Designing an antibody Fv against a helix-turn-helix protein

The target is a helix-turn-helix protein from Gammaproteobacteria: MTISIQKHDTVVAGLMQDILRQAQDRGWSQGELAERASVPDSSISRIKRTGRADLATLARLASAVGLRLTLVPDSDFTEKLTRGDLF

The starting Fv has a heavy chain (HC) and a light chain (LC), each numbered sequentially: VH: EVQLQESGAELMKPGASVKISCKATGYTISDYAMEWIKQRPGHSLEWIGEIDISAGEIYYNEKVKGKVTFTADASSNTAYMQLSSLTSEDSAVYYCARADFGLAYWGQGTTLTVSS VL: DIELTQSPATLSVTPGDSVSLSCRASQSVYGFLHWYQQKSHESPRLLIKYASTLESGIPSRFSGSGSGTDFTLSINSVETEDFGVYFCQQIYKLPSTFGGGTKLDIK

Co-folded model of the target and the binder:
Amino acid sequence: MTISIQKHDTVVAGLMQDILRQAQDRGWSQGELAERASVPDSSISRIKRTGRADLATLARLASAVGLRLTLVPDSDFTEKLTRGDLF
Amino acid sequence: EVQLQESGAELMKPGASVKISCKATGYTISDYAMEWIKQRPGHSLEWIGEIDISAGEIYYNEKVKGKVTFTADASSNTAYMQLSSLTSEDSAVYYCARADFGLAYWGQGTTLTVSS
Amino acid sequence: DIELTQSPATLSVTPGDSVSLSCRASQSVYGFLHWYQQKSHESPRLLIKYASTLESGIPSRFSGSGSGTDFTLSINSVETEDFGVYFCQQIYKLPSTFGGGTKLDIK
Repeated sequence: MTISIQKHDTVVAGLMQDILRQAQDRGWSQGELAERASVPDSSISRIKRTGRADLATLARLASAVGLRLTLVPDSDFTEKLTRGDLF
Repeated sequence: EVQLQESGAELMKPGASVKISCKATGYTISDYAMEWIKQRPGHSLEWIGEIDISAGEIYYNEKVKGKVTFTADASSNTAYMQLSSLTSEDSAVYYCARADFGLAYWGQGTTLTVSS
Repeated sequence: DIELTQSPATLSVTPGDSVSLSCRASQSVYGFLHWYQQKSHESPRLLIKYASTLESGIPSRFSGSGSGTDFTLSINSVETEDFGVYFCQQIYKLPSTFGGGTKLDIK
């Protein structure tokens, strides 16, 4: 599977929408999310407007709702490795 | 339910000032930036600017600097746009819209007519 | 300011036709482009976010594609309720800007 260039450009907006949904499920206000993430409340409103954030800010917000940002192998890469058999 | 209710149509003389309101219900206006958009008859949409209460940030399109002032009142959950020194070029429909990963919620529009 | 050029200015089609509307930016806006529909005497309606993401409640016959400077809104099998004016908007740089619009007329 290949990620389109639009999805690369907007991955932060998608992740932030997921984080906001998690906070909403917990009944948190935007101010409560900001406090728990140790980020200014203004950072959240700016992300909603721009769809952009630095990685550290996004990581703090994710951590506040119990999520961790990590890198995983591309499924296409993993499939190729499996097909070539293990060593 | 998120709604944005704008103030009613305005008929004004050149040189006057007008203040258009945008009352939000279903959410707290300090949680999102509010954007303002102008549309003259038969023309495209023109971004006037935005106000972000929580960030303390206001941006005006350079084309409207000195003509437009944004304010907001958190206690009434209402944003305002004031236009000054009105001319016929200011005759348009004016929209407020909430910035939330796109503009999904718009006011109904305020028609401003400036006649000589 | 980033200029958005929409083409064609007007497009007349028969219900059931498939159409594509173009939006070209004067410089790269990456994927930071939205599409709206506006019917007579109504506020704009958000259709597509970030070039290709369908807004909730929008019919799946609408789709968006493109990145950088060249963007396309596609309508598969146009319905009579689809006529109106379509606008693209870039939100990459301030001031945010809109295209001139494409009017979709039903033959």

Every structure and binding outcome described here is a computational prediction, not a measurement.

The first trial swaps HC tyrosine 32 to phenylalanine, HC phenylalanine 101 to lysine and LC tyrosine 92 to isoleucine. Benchmarked against the parent (the best design so far), the variant ranks far lower for predicted binding. No reliable pose emerges. In the parent, HC Tyr32 rests on target Lys48, LC Tyr92 on target Arg52, and HC Phe101, in CDR-H3, on target Ala13, Met16, Gln17, Leu20, Ile47, Lys48 and Gly51. Lysine plausibly suits that largely nonpolar patch poorly, although any of the swaps could be responsible.

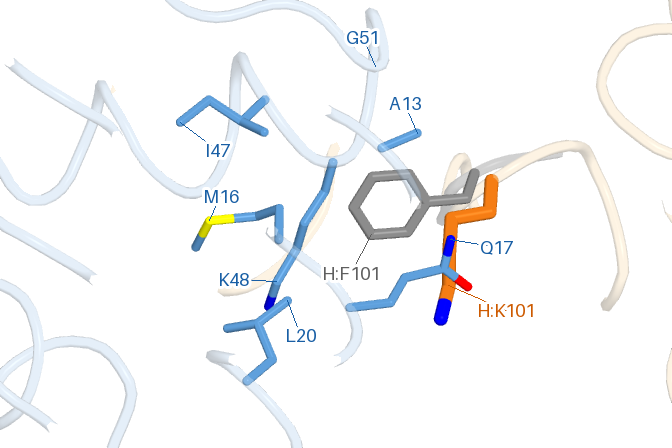
HC phenylalanine 101 to lysine, overlaid on the parent's pose near Met16, Leu20 and Ile47, with the old side chain gray, the new one orange and target residues blue. Only one of the repeated predictions is pictured each time, with dashes for its possible hydrogen bonds; the discussion ignores those that don't recur across predictions.

The second trial swaps HC alanine 99 to glycine, LC lysine 49 to leucine and LC tyrosine 50 to aspartate. Predicted target engagement falls sharply, and the model cannot place the variant with confidence. In the parent, HC Ala99 meets target Arg49, LC Lys49 grazes target Gln17, and LC Tyr50 covers target Thr10 and Ala13. Trading that ring for a small charged group may remove useful packing.

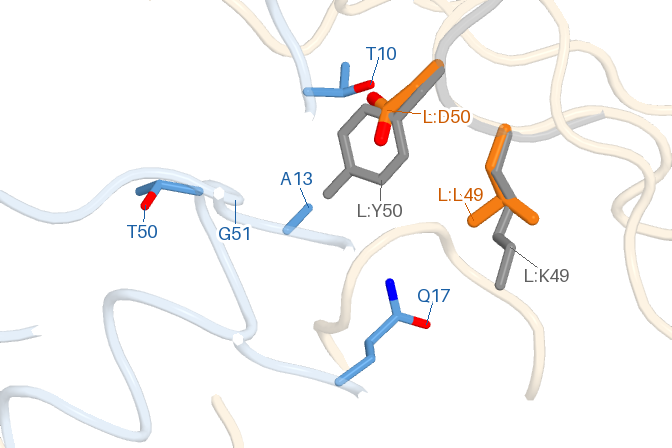
LC tyrosine 50 to aspartate and lysine 49 to leucine, overlaid on the parent's pose near target Thr10, Ala13 and Gln17.

With the third trial's swap in place, HC tyrosine 32 to asparagine, the binder is predicted to outperform the parent by a wide margin. Where the CDR-H1 ring merely leaned on target Lys48, the amide forms a hydrogen bond. A compact, neutral polar group appears to suit this lysine. The variant becomes the parent.

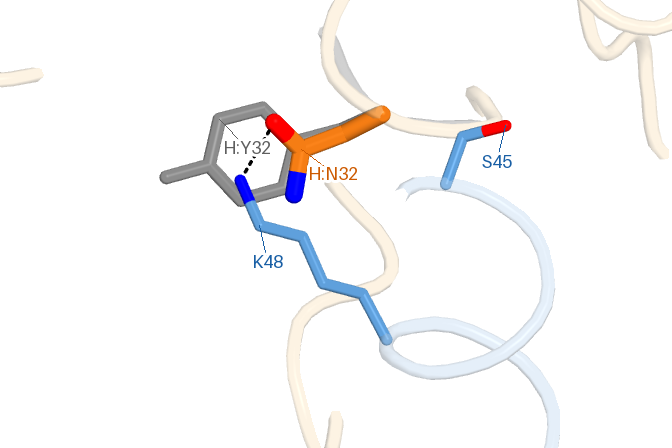
HC tyrosine 32 to asparagine, with target Ser45 and Lys48.

From what the model says, the fourth trial, HC serine 54 to arginine with LC glycine 31 to phenylalanine, likely diminishes binding greatly. HC Arg54 gives up a hydrogen bond to target Ser45 for a salt bridge to target Asp41. LC Phe31 lies against target Asp9 and Thr10 but lacks the glycine's backbone hydrogen bond to Asp9. Other contacts disappear, including that of HC Phe101 with target Leu20, suggesting that the added bulk unseats the binder.

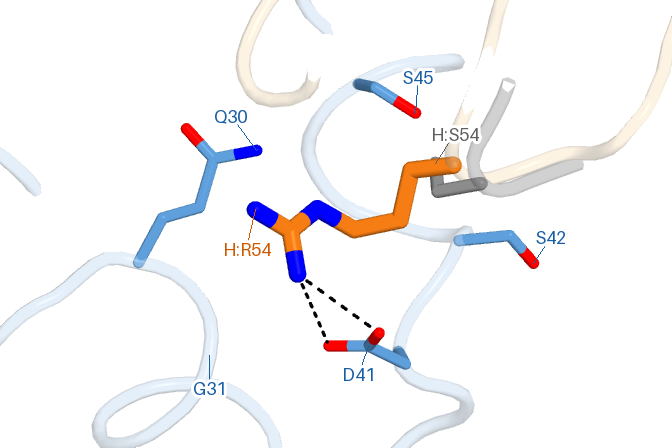
HC serine 54 to arginine, with target Asp41, Ser42 and Ser45.

The fifth trial swaps HC aspartate 52 to glutamate, serine 54 to aspartate and phenylalanine 101 to tryptophan. Against the parent, the variant ranks lower for predicted binding. In CDR-H2, Glu52 keeps a salt bridge to target Arg49 but loses the hydrogen bond to target Ser45, which Asp54 still bonds. Trp101 no longer touches target Leu20, and HC Asn32 loses its bond to target Lys48. The larger ring may fit less well, but its effect is not isolated.

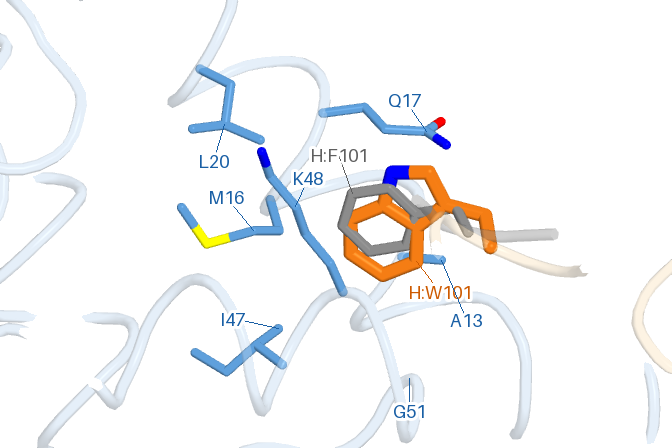
HC phenylalanine 101 to tryptophan, with target Met16, Leu20, Ile47 and Lys48.

The sixth trial swaps HC asparagine 32 to glutamate, glutamate 50 to tyrosine and aspartate 52 to threonine. Predicted engagement is reduced. Glu32 gains a salt bridge to target Lys48, but Tyr50 and Thr52 surrender those to target Arg49, although the tyrosine hydrogen-bonds to it. HC Glu57 also lets go of target Arg46 and Arg49. Leaving these arginines without acidic partners probably outweighs the gain.

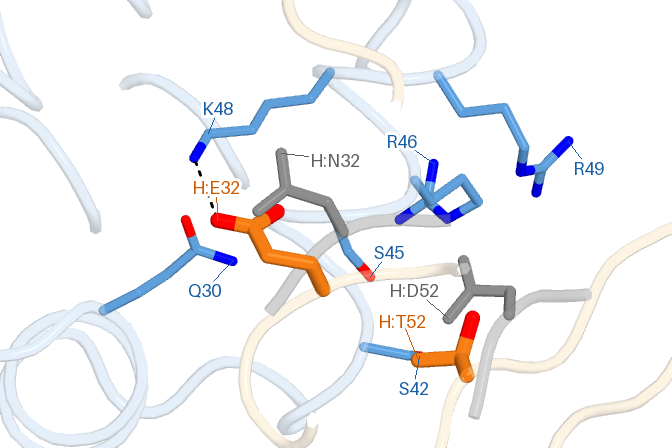
HC asparagine 32 to glutamate and aspartate 52 to threonine, with target Ser42, Arg46, Lys48 and Arg49.

In the seventh trial, with HC alanine 99 to lysine, LC lysine 49 to asparagine and LC tyrosine 50 to valine, the binder is expected to underperform the parent badly. The new residues keep their predecessors' neighbors, but the pose shifts, pulling HC Phe101 off target Leu20 and LC Phe32 off target Asp9 and Arg52. A long, positive side chain at HC 99, against target Arg49, is one plausible cause.

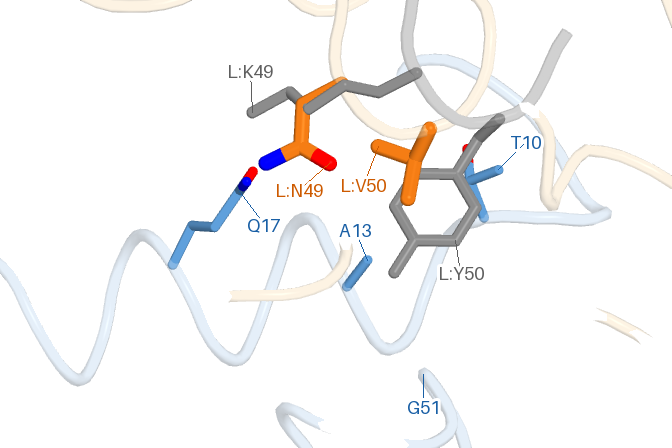
LC tyrosine 50 to valine and lysine 49 to asparagine, with target Thr10, Ala13 and Gln17.

The eighth trial swaps HC alanine 99 to glutamate alone. The model indicates that this likely weakens binding greatly. Like alanine, the glutamate packs against target Arg49, and it forms no salt bridge despite the opposite charges. The contacts do not explain the loss, though the site may have little room for a long, charged side chain of either sign.

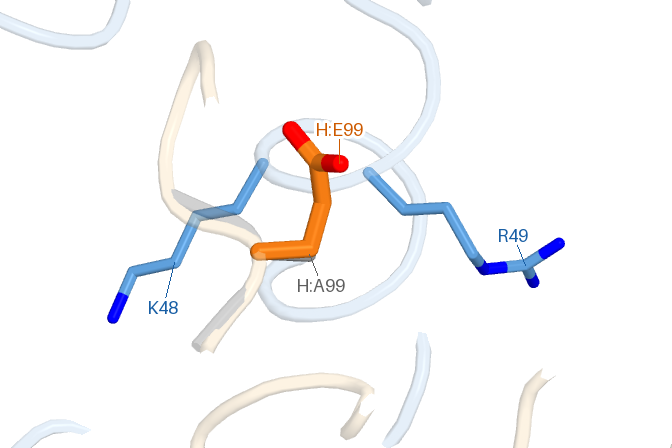
HC alanine 99 to glutamate, with target Lys48 and Arg49.

The ninth trial swaps HC aspartate 52 to glycine, LC tyrosine 50 to asparagine and LC tyrosine 92 to methionine. The variant ranks far below the parent for predicted binding. It has no dependable pose to inspect. The swaps remove side chains that met target Ser45 and Arg49, Thr10 and Ala13, and Arg52, respectively, perhaps weakening too many places at once.

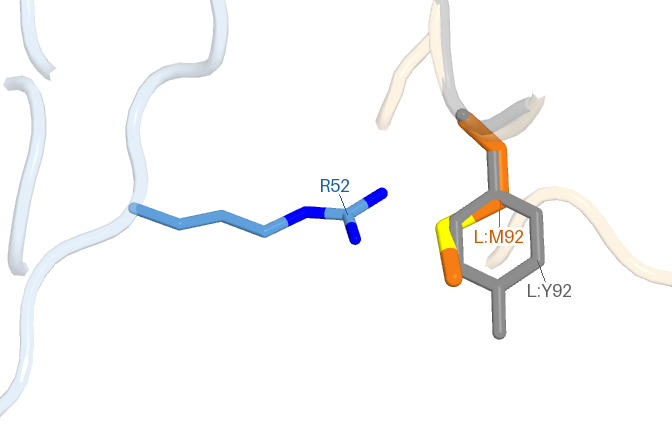
LC tyrosine 92 to methionine, overlaid on the parent's pose beside target Arg52.

The tenth trial swaps HC aspartate 52 to leucine and LC tyrosine 92 to aspartate. Predicted engagement improves. LC Asp92, in CDR-L3, keeps the backbone hydrogen bond to target Arg52 and adds a salt bridge. HC Leu52 exchanges polar bonds to target Ser45 and Arg49 for packing on Ser45 and Arg46. HC Asp31 gains a backbone bond to Ser45, while HC Asn32, Ser54 and Glu57 lose polar contacts. The new charge pair is an appealing explanation, but either swap could contribute. Both pass into the new parent.

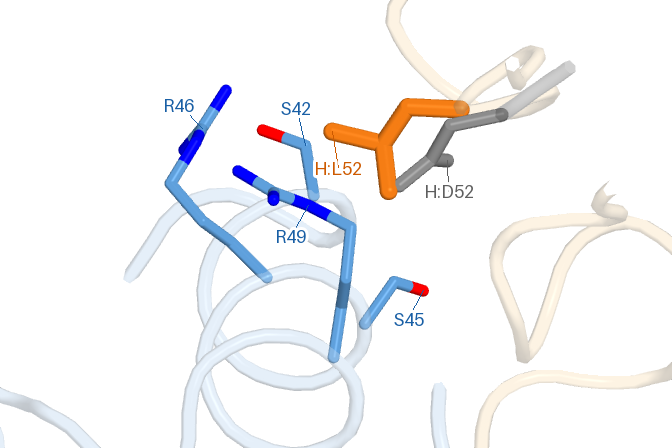
HC aspartate 52 to leucine, with target Ser45, Arg46 and Arg49.

With the eleventh trial's swaps, LC phenylalanine 32 to tyrosine and aspartate 92 to glutamate, the binder is predicted to roughly match the parent. Tyr32 still rests on target Arg52, and hydrogen-bonds to the backbone of target Asp9 where phenylalanine only packed. Glu92 keeps the salt bridge to Arg52 without the backbone bond. Either acid seems able to serve, and the parent is retained.

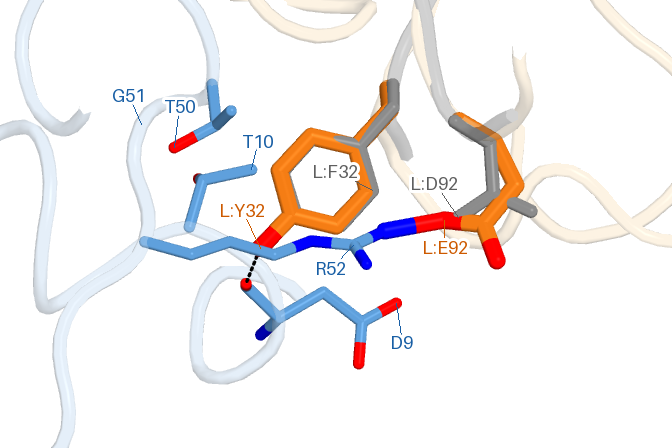
LC phenylalanine 32 to tyrosine and aspartate 92 to glutamate, with target Asp9 and Arg52.

According to the model, the twelfth trial, LC tyrosine 30 to leucine, likely has little effect on binding. In the parent this CDR-L1 tyrosine only brushes target Asp9 and Arg52, while leucine packs on Asp9. The ring appears dispensable, but the swap is not adopted.

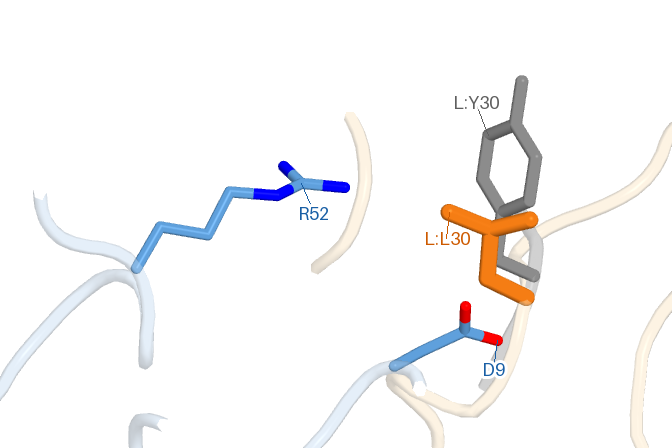
LC tyrosine 30 to leucine, with target Asp9 and Arg52.

The thirteenth trial swaps HC leucine 52 to asparagine. The variant ranks about level with the parent for predicted binding. A hydrogen bond to target Ser45 replaces leucine's packing, and HC Asn32 and Ser54 recover their bonds as HC Asp31 loses its bond to Ser45. Polar and nonpolar contacts seem to trade evenly here, so leucine stays.

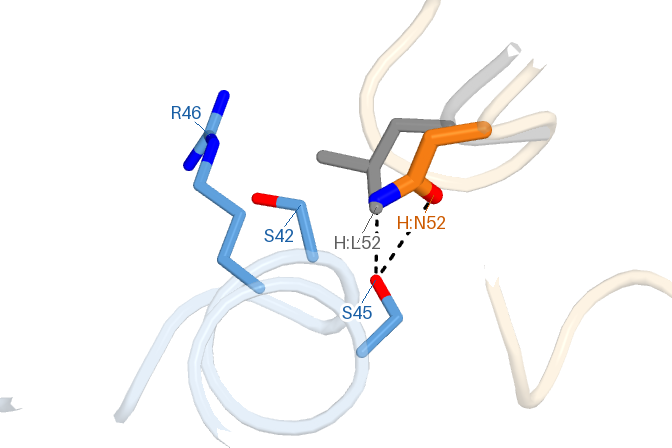
HC leucine 52 to asparagine, with target Ser42, Ser45 and Arg46.

The fourteenth trial swaps HC alanine 99 to asparagine, LC tyrosine 30 to leucine and LC lysine 49 to glutamine. Predicted engagement increases. HC Asn99, shorter than glutamate or lysine and uncharged, keeps the packing on target Arg49. LC Gln49, in the framework, turns a glancing contact with target Gln17 into a hydrogen bond, and LC Leu30 packs on target Asp9. HC Asn32 regains its bond to target Lys48, while LC Asp92 loses its backbone bond to target Arg52. Since Leu30 alone changed little, the gain probably involves one or both of the other swaps. All three are carried forward.

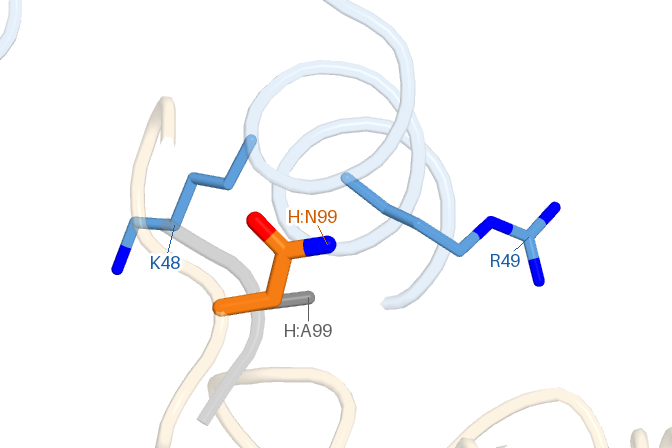
HC alanine 99 to asparagine, with target Lys48 and Arg49.

With the fifteenth trial's swap, HC tyrosine 59 to aspartate, the binder is expected to perform much like the parent. The tyrosine has no stable target contact, and the aspartate only skims target Arg49, probably too peripherally for its charge to help. The parent is kept.

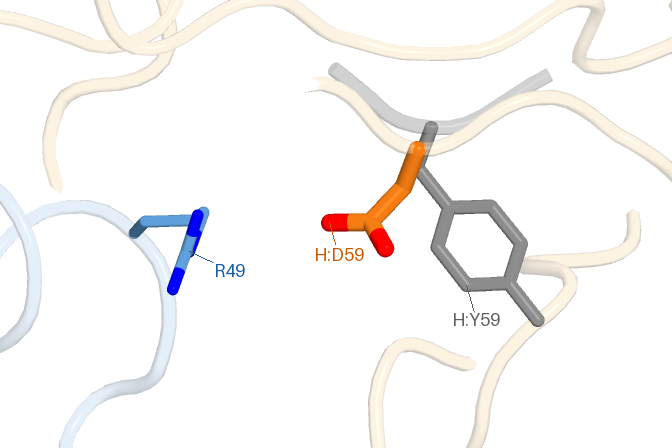
HC tyrosine 59 to aspartate, with target Arg49.

The best design is thus the fourteenth trial's variant, carrying HC Asn32, Leu52 and Asn99 and LC Leu30, Gln49 and Asp92. It has a confidently modelled interface and ranks far above the start for predicted binding. Its sequence is: VH: EVQLQESGAELMKPGASVKISCKATGYTISDNAMEWIKQRPGHSLEWIGEILISAGEIYYNEKVKGKVTFTADASSNTAYMQLSSLTSEDSAVYYCARNDFGLAYWGQGTTLTVSS VL: DIELTQSPATLSVTPGDSVSLSCRASQSVLGFLHWYQQKSHESPRLLIQYASTLESGIPSRFSGSGSGTDFTLSINSVETEDFGVYFCQQIDKLPSTFGGGTKLDIK

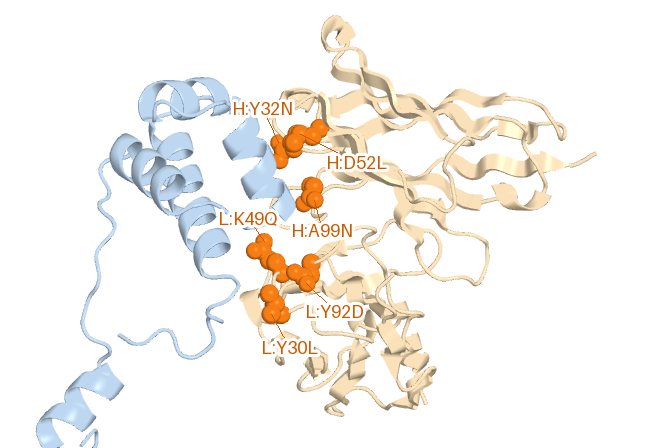
The final complex, with the target pale blue, the binder pale orange and side chains that differ from the start as orange spheres.

For this target, the predictions favor phenylalanine at HC 101 on the patch around target Met16, Leu20 and Ile47, and tyrosine at LC 50 over target Thr10 and Ala13. Every variant replacing either ring fared worse, though always with other swaps present. The target's basic residues call for acids at HC 50 and 57, facing Arg49 and Arg46, and at LC 92, facing Arg52. The best-supported single choice is asparagine at HC 32, beside target Lys48. HC 52 accepts leucine or asparagine, a small neutral residue suits HC 99, and glutamine at LC 49 offers target Gln17 a hydrogen bond.

The predictions disfavor long, charged side chains at HC 99, combined bulk at HC 54 and LC 31, and stripping the acids from around target Arg49. An added salt bridge is not enough when the surrounding contacts are lost.